# Variants of a minibinder against flagellar protein FlgN

The target is flagellar protein FlgN from Rhodobacterales.

Target sequence: MCSAARNYVADCLAERLETLSQDAAALHGHRELKQILRETAEELRLLVRENSDRNAPRAGIRSPDGQRSARPLVAVPSSRLPSVHRQAIAIIEEAETQLLRSSTQSAARASQYQQVAEALGSNKVLLRS

Starting binder sequence: QTAEELFEENKALVKSAPDPAAGAELFNEMSLLLIKYIFYQDEEEDDEDAEENKRMRKIIMKKMRKVVKRTKKLAAQ

Predicted starting complex, target first:
Amino acid sequence: MCSAARNYVADCLAERLETLSQDAAALHGHRELKQILRETAEELRLLVRENSDRNAPRAGIRSPDGQRSARPLVAVPSSRLPSVHRQAIAIIEEAETQLLRSSTQSAARASQYQQVAEALGSNKVLLRS
Amino acid sequence: QTAEELFEENKALVKSAPDPAAGAELFNEMSLLLIKYIFYQDEEEDDEDAEENKRMRKIIMKKMRKVVKRTKKLAAQ
């Protein structure tokens, strides 16, 4: 889904994490994980808004298996992509660091937070291609 | 097979995929499913929440297995 249109990748990731954090808000527990994901999505969305292509249309994206973005996505102009993608990677790496720090503070959740950090970090592959 | 095992299996399969962009997409899809699964895995439960969480984990596991199938097809190309 997010790899379909390069100029929309950063906002697509922001939307995916935003939707995940909103779905999780209704669930009990995992307060720190919820906070980290929510803040990461908010930072990515702000980054995209600050670097948006005002001349490009907002886009809805659907995957072949029927998943689709919950909101129209905002484009980043091609000239800003290298800078925006580097900043997006830094935002994700900050979240990975927070998760790994939390994993050392809670033996009961250590394996889960390490798995989440790896899973969240996989999004950087889309930003480097 | 556990959700962690499905995630690791998928990660290994993506590494052998000849199309890096398609592989990255499937890795990303699996990653989001694992994170969602974790939210349902660890509850302070009462009976009501426990049954709903179990139902949701089953649904997510089914989706994770489908992603592994798609990744196997990609890796076999």

All structures and binding outcomes here are computational predictions, and none has been measured.

## 1. S31A

The starting binder is the first template. Its S31, in helix 2, rests against target A119 and hydrogen-bonds to that residue's backbone and to target S122. Is the binder worse after S31A?

No, it is predicted to bind about the same, so the template is unchanged. Alanine keeps the A119 contact without the hydrogen bonds, which suggests that they add little.

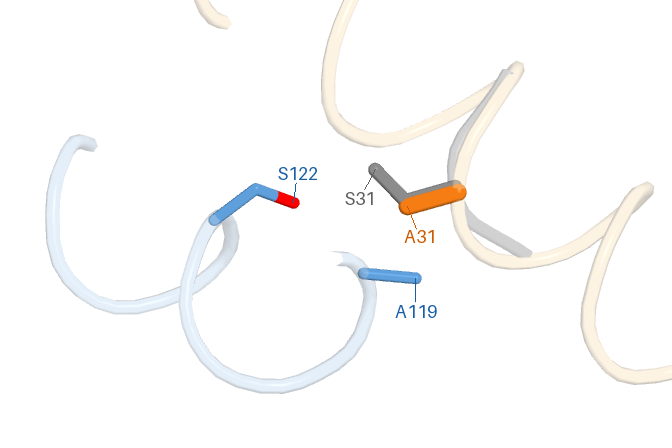
Binder mutation S31A, with the old side chain gray, the new one orange, and target A119 and S122 blue. Here and below, any dashes link polar atoms that lie close in one sampled model; a bond that most other predictions lack is treated as absent in the text.

## 2. E25D

Binder E25, in helix 2, hydrogen-bonds to the backbone of target M1, C2 and S3 and to the S3 side chain, and touches M1. True or false: relative to the template, E25D would favor binding.

True, and the predicted gain is large, so E25D joins the template. Aspartate keeps those interactions and also fits against S3, while binder A24 meets target L126. The shorter side chain may let the helix sit closer with its hydrogen bonds intact.

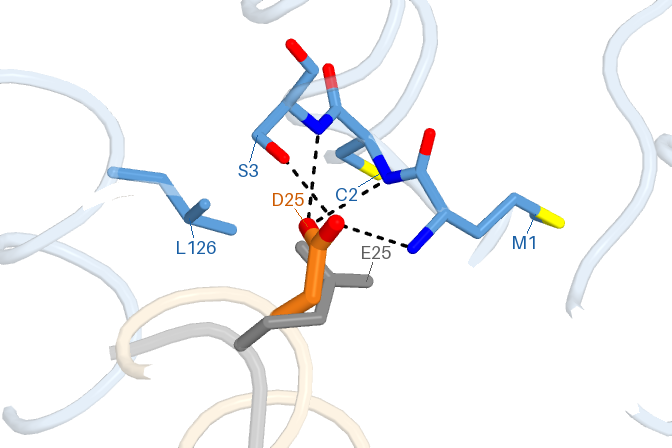
Binder mutation E25D with target M1, C2, S3 and L126.

## 3. A24L

Binder A24, in helix 2, touches target L126. If the template acquires A24L, which direction would binding move?

Sharply downward, according to the prediction. Leucine reaches target V125 as well as L126, and binder K36 forms a salt bridge with target D23. The added contacts do not explain the loss, though a bulky residue may hinder the close approach that alanine allows.

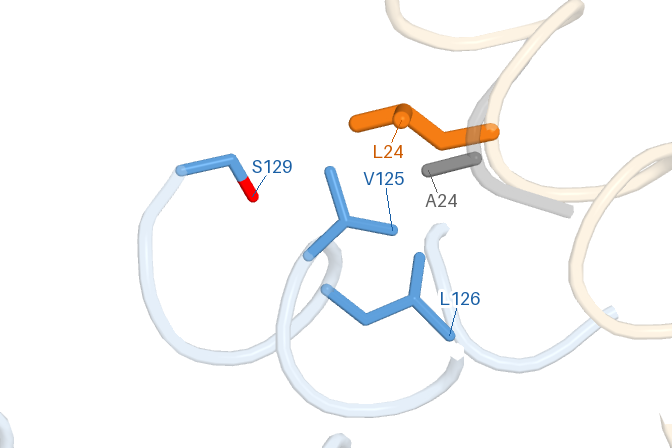
Binder mutation A24L with target V125, L126 and S129.

## 4. L32V

Binder L32, in helix 2, lies against target R16. Would the L32V variant be preferred over the template for engaging the target?

No, the template is predicted to bind better. Valine only grazes target R16 and L20, and is probably too short to cover the nonpolar stem of the arginine. New links from binder N28 to target R16 and from binder R70 to target D65 do not make up the difference.

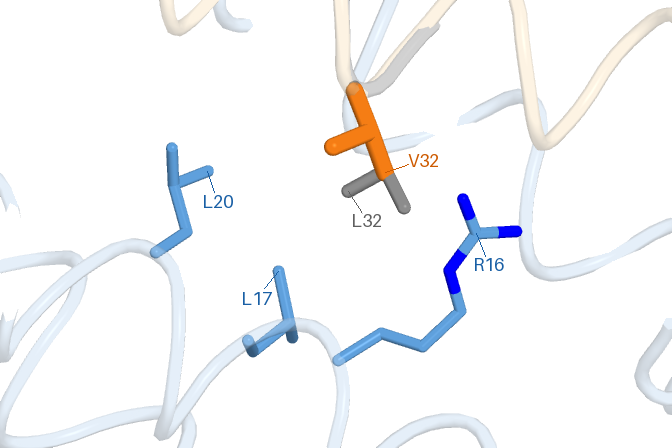
Binder mutation L32V with target R16, L17 and L20.

## 5. I35L

Binder I35, in helix 2, nestles among target L20, V116, A119 and L120. Judge the I35L variant: does binding drop?

Yes, predicted binding drops steeply. Leucine loses L120 but keeps the other contacts. The two side chains are equal in size and branch at different carbons, so this hydrophobic patch appears to select for shape.

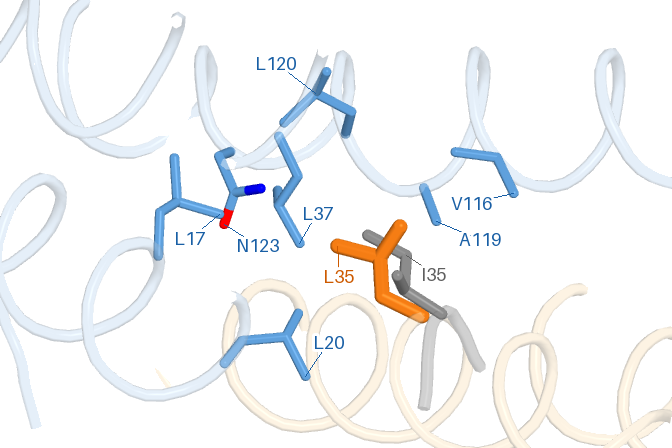
Binder mutation I35L among target residues including L20, V116, A119 and L120.

## 6. F39W

Binder F39, in helix 2, is surrounded by target A24, H30, L33, K34 and L37. Does F39W make a worse binder than the template?

Yes, it is predicted to bind far worse. Tryptophan keeps these neighbors and adds target L20 and S21, while binder K36 and R70 form salt bridges with target D23 and D65, respectively. Contacts alone cannot account for the result, but the larger ring may strain a pocket that suits phenylalanine.

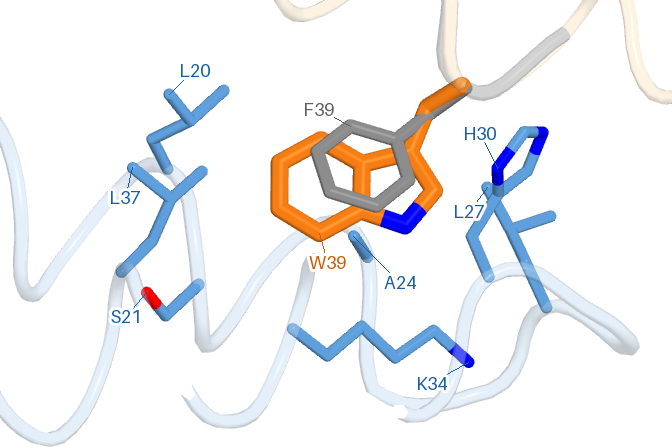
Binder mutation F39W with target L20, S21, A24, L27, H30, K34 and L37.

## 7. D25S

Binder D25 holds the start of the target chain through hydrogen bonds to M1, C2 and S3. True or false: D25S would favor binding relative to the template.

False; it is predicted to disfavor binding. Serine retains only the bond to the M1 backbone, although binder F39 gains contact with target L20. A lone hydroxyl probably cannot engage this stretch of backbone as a carboxylate does.

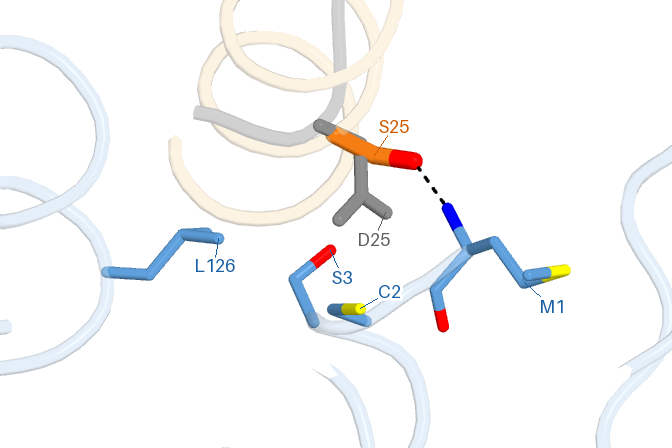
Binder mutation D25S with target M1, C2, S3 and L126.

## 8. D25Q

Besides its hydrogen bonds, binder D25 sits snugly against target M1 and S3. Suppose the template acquires D25Q: which way would binding move?

Downward, the prediction says. Glutamine still touches both residues and bonds to the S3 side chain, but the backbone bonds vanish. Binder A21, A24 and F27 also lose their respective contacts with target S3, L126 and V125. The longer, neutral side chain may displace this end of the helix.

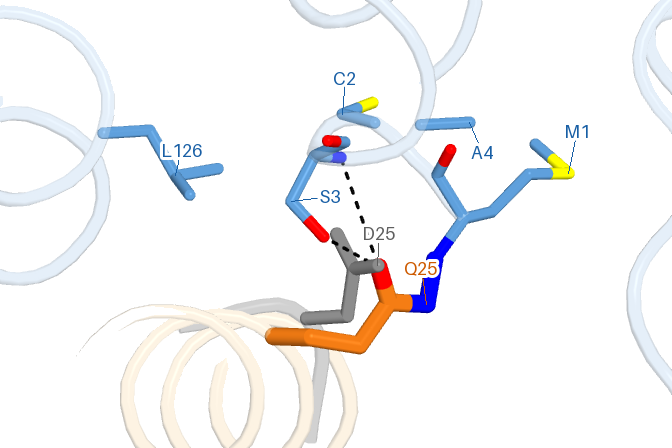
Binder mutation D25Q with target M1, C2, S3, A4 and L126.

## 9. E43D

Binder E43 lies in a loop and has no lasting contact with the target. Would the E43D variant be preferred over the template?

No; neither is predicted to bind better. Aspartate likewise has no stable partner on the target, and a new salt bridge between binder R70 and target D65 brings no evident benefit. Side-chain length probably matters little here.

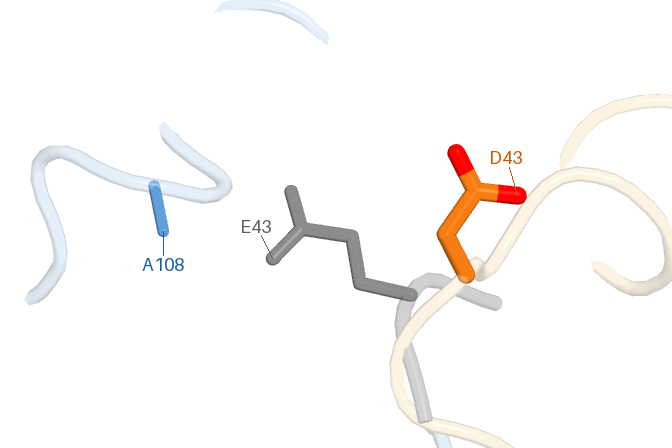
Binder mutation E43D with target A108.

## 10. D25N

The carboxylate of binder D25 engages the backbone of target M1, C2 and S3, and D25N turns it into an amide of similar size. Does binding drop in this variant?

Yes, computed binding drops. Asparagine touches and bonds to S3 alone. Binder A24 parts from target L126 and binder I38 from target Q115, though binder K36 pairs with target D23. Since glutamate has the charge and asparagine has the size, aspartate's advantage probably comes from combining them.

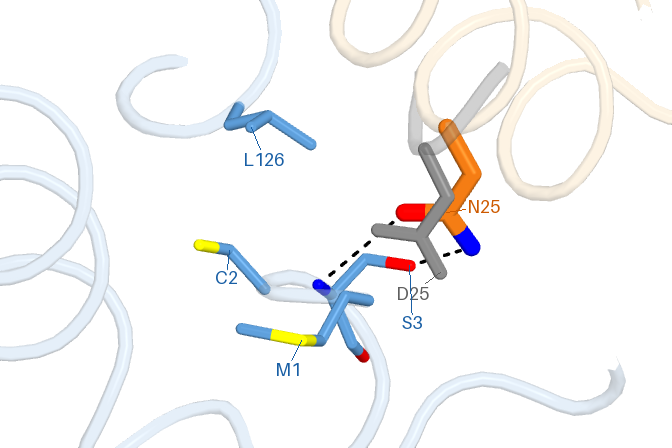
Binder mutation D25N with target M1, C2, S3 and L126.

## 11. A22Q

Binder A22, early in helix 2, makes no consistent contact with the target. Is the binder worse than the template after A22Q?

No, it is expected to bind about the same, and alanine stays. Glutamine just brushes target S3, and binder F39 picks up target L27. The position seems too peripheral for the added length to matter.

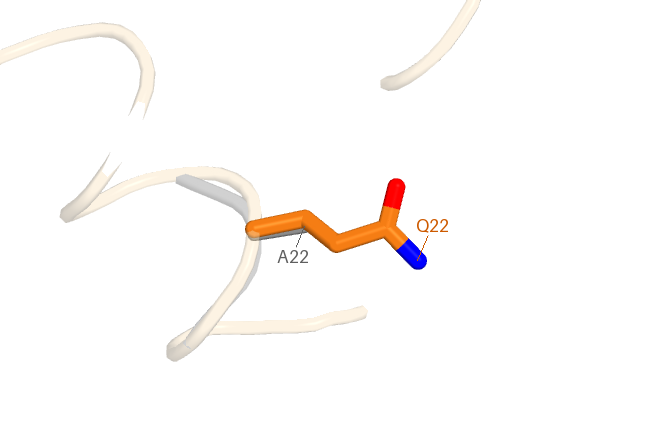
Binder mutation A22Q, with no target residue near enough to be drawn.

## 12. S31V

Binder S31 sits against target A119, with hydrogen bonds to its backbone and to target S122. True or false: S31V would improve on the template's binding.

False; it strongly disfavors predicted binding. Valine touches A119 without the hydrogen bonds. Binder F7 loses target E118 and binder K36 loses target L20, while binder F39 gains target L27 and binder R70 pairs with target D65. Alanine gives up the same hydrogen bonds harmlessly, so valine's branched bulk is the likelier cause.

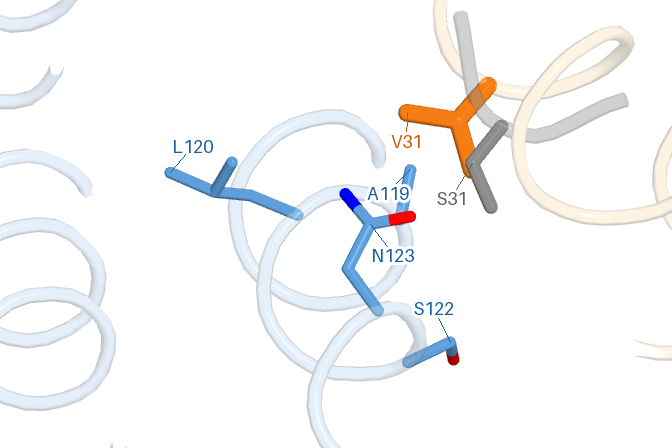
Binder mutation S31V with target A119, L120, S122 and N123.

## 13. A12E

Binder A12, in helix 1, has no regular partner on the target. Were the template to acquire A12E, where would binding go?

Probably nowhere; the prediction stays flat, and the mutation is not kept. Glutamate finds no partner either, so its charge is presumably too far from the target to count.

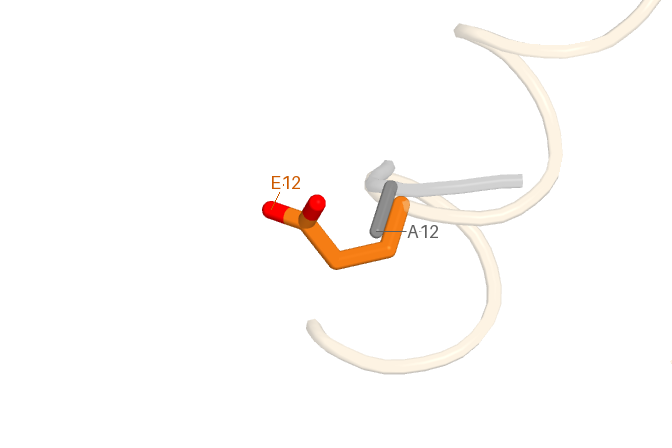
Binder mutation A12E, with no target residue close enough to show.

## 14. S31I

Binder S31 hydrogen-bonds to the target helix at A119 and S122. Would the S31I variant be preferred over the template for engaging the target?

No, the template is predicted to bind far better. Isoleucine contacts A119 and S122, but binder E4 loses its packing against target Q115, and binder F7 leaves target E118 and A119. Gains at binder K36, F39 and R70 do not compensate. The extra bulk may wedge helix 1 away from the target.

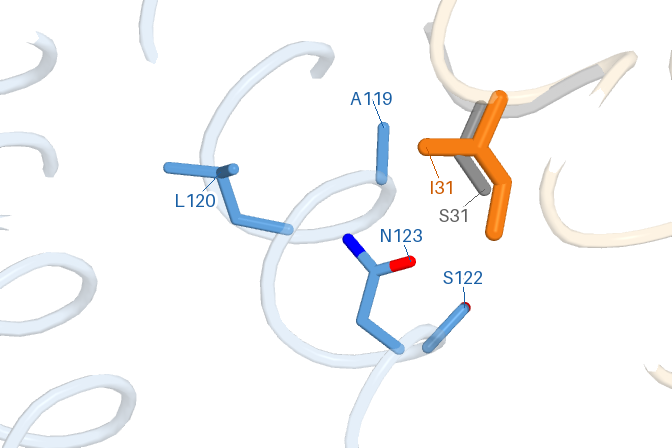
Binder mutation S31I with target A119, L120, S122 and N123.

## 15. F39N

The ring of binder F39 occupies the space among target A24, H30, L33, K34 and L37. Judge the F39N variant: does binding fall?

Yes, modelled binding falls a long way. Asparagine reaches only target A24, and binder F27 loses target V125, although binder K36 pairs with target D23. A small polar residue probably leaves this largely hydrophobic pocket unfilled. Together with F39W, this suggests a narrow range of acceptable sizes.

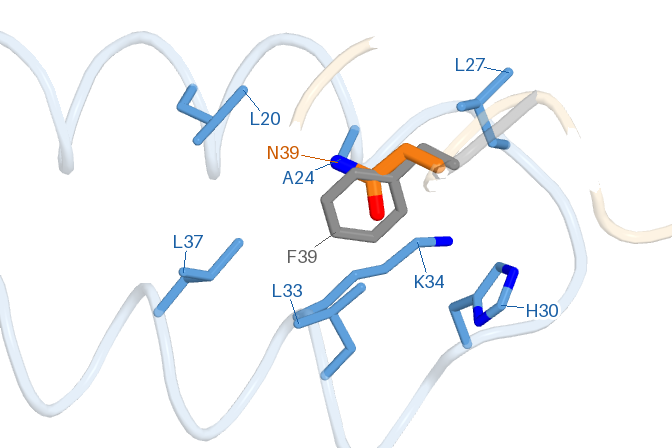
Binder mutation F39N among target residues including A24, H30, L33, K34 and L37.

## 16. S31Y

S31Y puts an aromatic ring where binder S31 meets target A119 and S122. Is the result a worse binder than the template?

Yes, much worse in the prediction. Tyrosine contacts target A119, L120 and N123 and hydrogen-bonds to N123. However, binder F7, F27 and N28 lose target E118, V125 and L126, respectively. As with valine and isoleucine, a larger residue seems to fit only at its neighbors' expense.

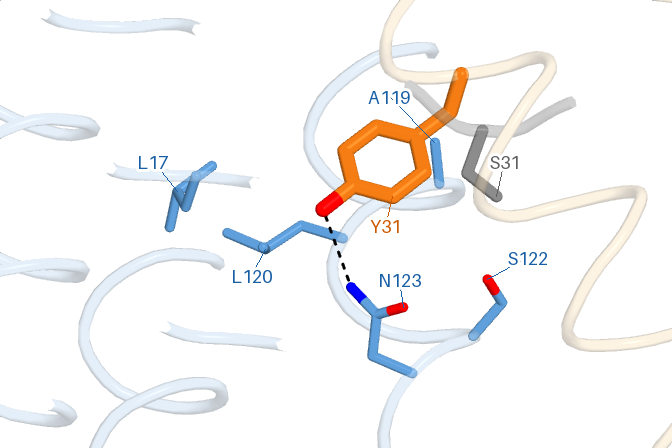
Binder mutation S31Y with target L17, A119, L120, S122 and N123.

## 17. E4F

Binder E4, in helix 1, touches and hydrogen-bonds to target Q115. True or false: relative to the template, E4F would favor binding.

True; predicted binding improves, and E4F joins E25D in the template. Phenylalanine gives up the hydrogen bond and lies across target Q115 and E118. Binder A24 gains target V125, while binder I38 loses target Q115. The ring may help by covering the nonpolar stems of Q115 and E118, and by removing a negative charge near the latter.

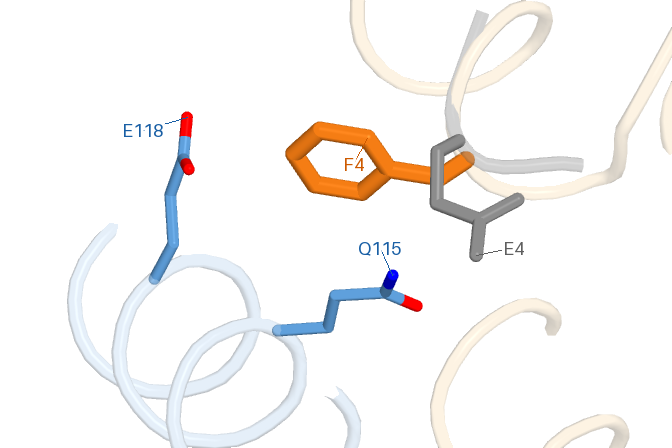
Binder mutation E4F with target Q115 and E118.

## 18. F27L

Binder F27, in helix 2, leans on target S122 and V125. If the template acquires F27L, which direction would binding move?

Upward, by the prediction, so F27L is carried forward too. Leucine keeps S122 and loses V125, which leaves the gain unexplained by contacts. One possibility is that a smaller side chain fits more easily between the helices.

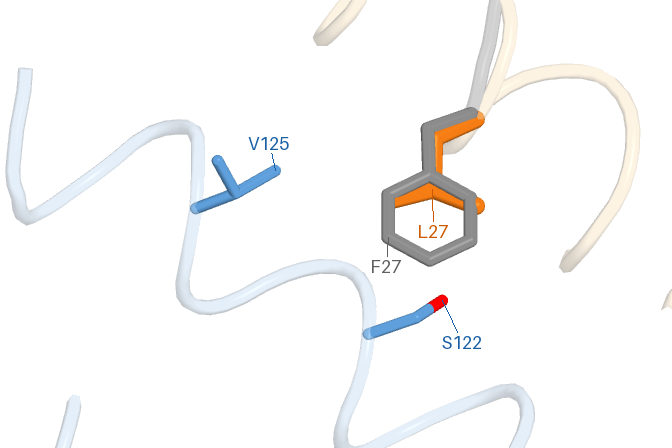
Binder mutation F27L with target S122 and V125.

## 19. K36Q

Binder K36, in helix 2, runs alongside target L20. Would the K36Q variant be preferred over the template?

No; their predicted binding is about equal, and lysine stays. Glutamine preserves the L20 contact, which probably depends on the methylene groups both residues have more than on charge.

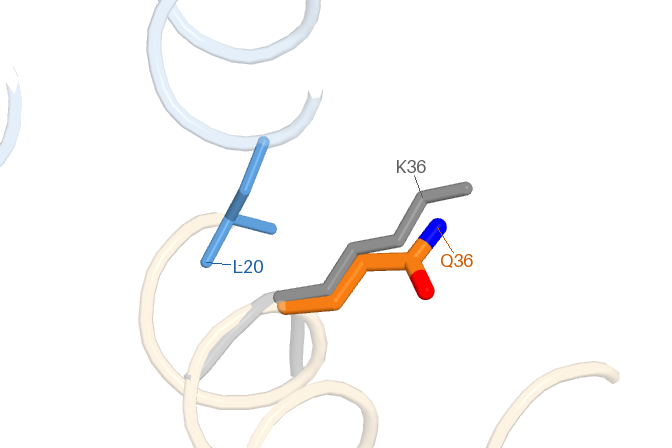
Binder mutation K36Q with target L20.

## What the predictions favor

The best design in the series carries E4F, E25D and F27L, and is predicted to bind far better than the start, with a confidently modelled interface.

Its sequence: QTAFELFEENKALVKSAPDPAAGADLLNEMSLLLIKYIFYQDEEEDDEDAEENKRMRKIIMKKMRKVVKRTKKLAAQ

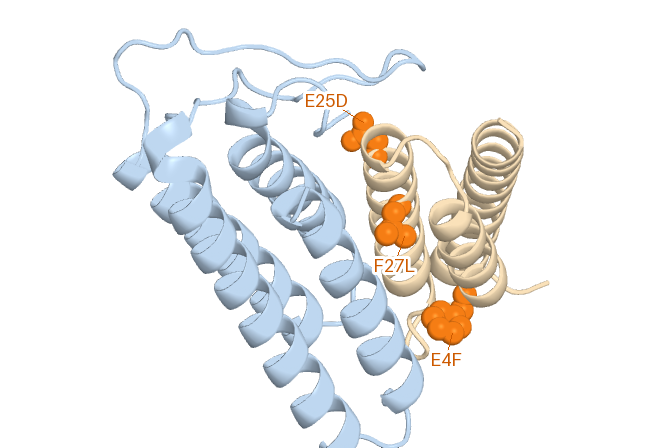
The final complex, with the target pale blue, the binder pale orange, and the side chains changed by E4F, E25D and F27L as orange spheres.

Binder helix 2 carries most of the interface. Near its start, the predictions favor aspartate at position 25, a short acidic residue that bonds to the backbone of target M1, C2 and S3. Farther along, they favor closely fitted hydrophobic residues: leucine at 32 against target R16, isoleucine at 35 among target L20, V116 and A119, and phenylalanine at 39 in the pocket around target L33 and L37.

Facing the target helix from A119 to L126, the predictions favor modest size: alanine at binder position 24, leucine over phenylalanine at 27, and serine or alanine at 31. In helix 1, they prefer phenylalanine to glutamate at position 4, beside target Q115 and E118. The mutations tried at binder positions 12, 22, 36 and 43 make little predicted difference.

For predicted binding, the changes to avoid in the binder are added bulk at 24 or 31, a longer or neutral residue at 25, a shorter one at 32, different branching at 35, and either a larger ring or a small polar residue at 39.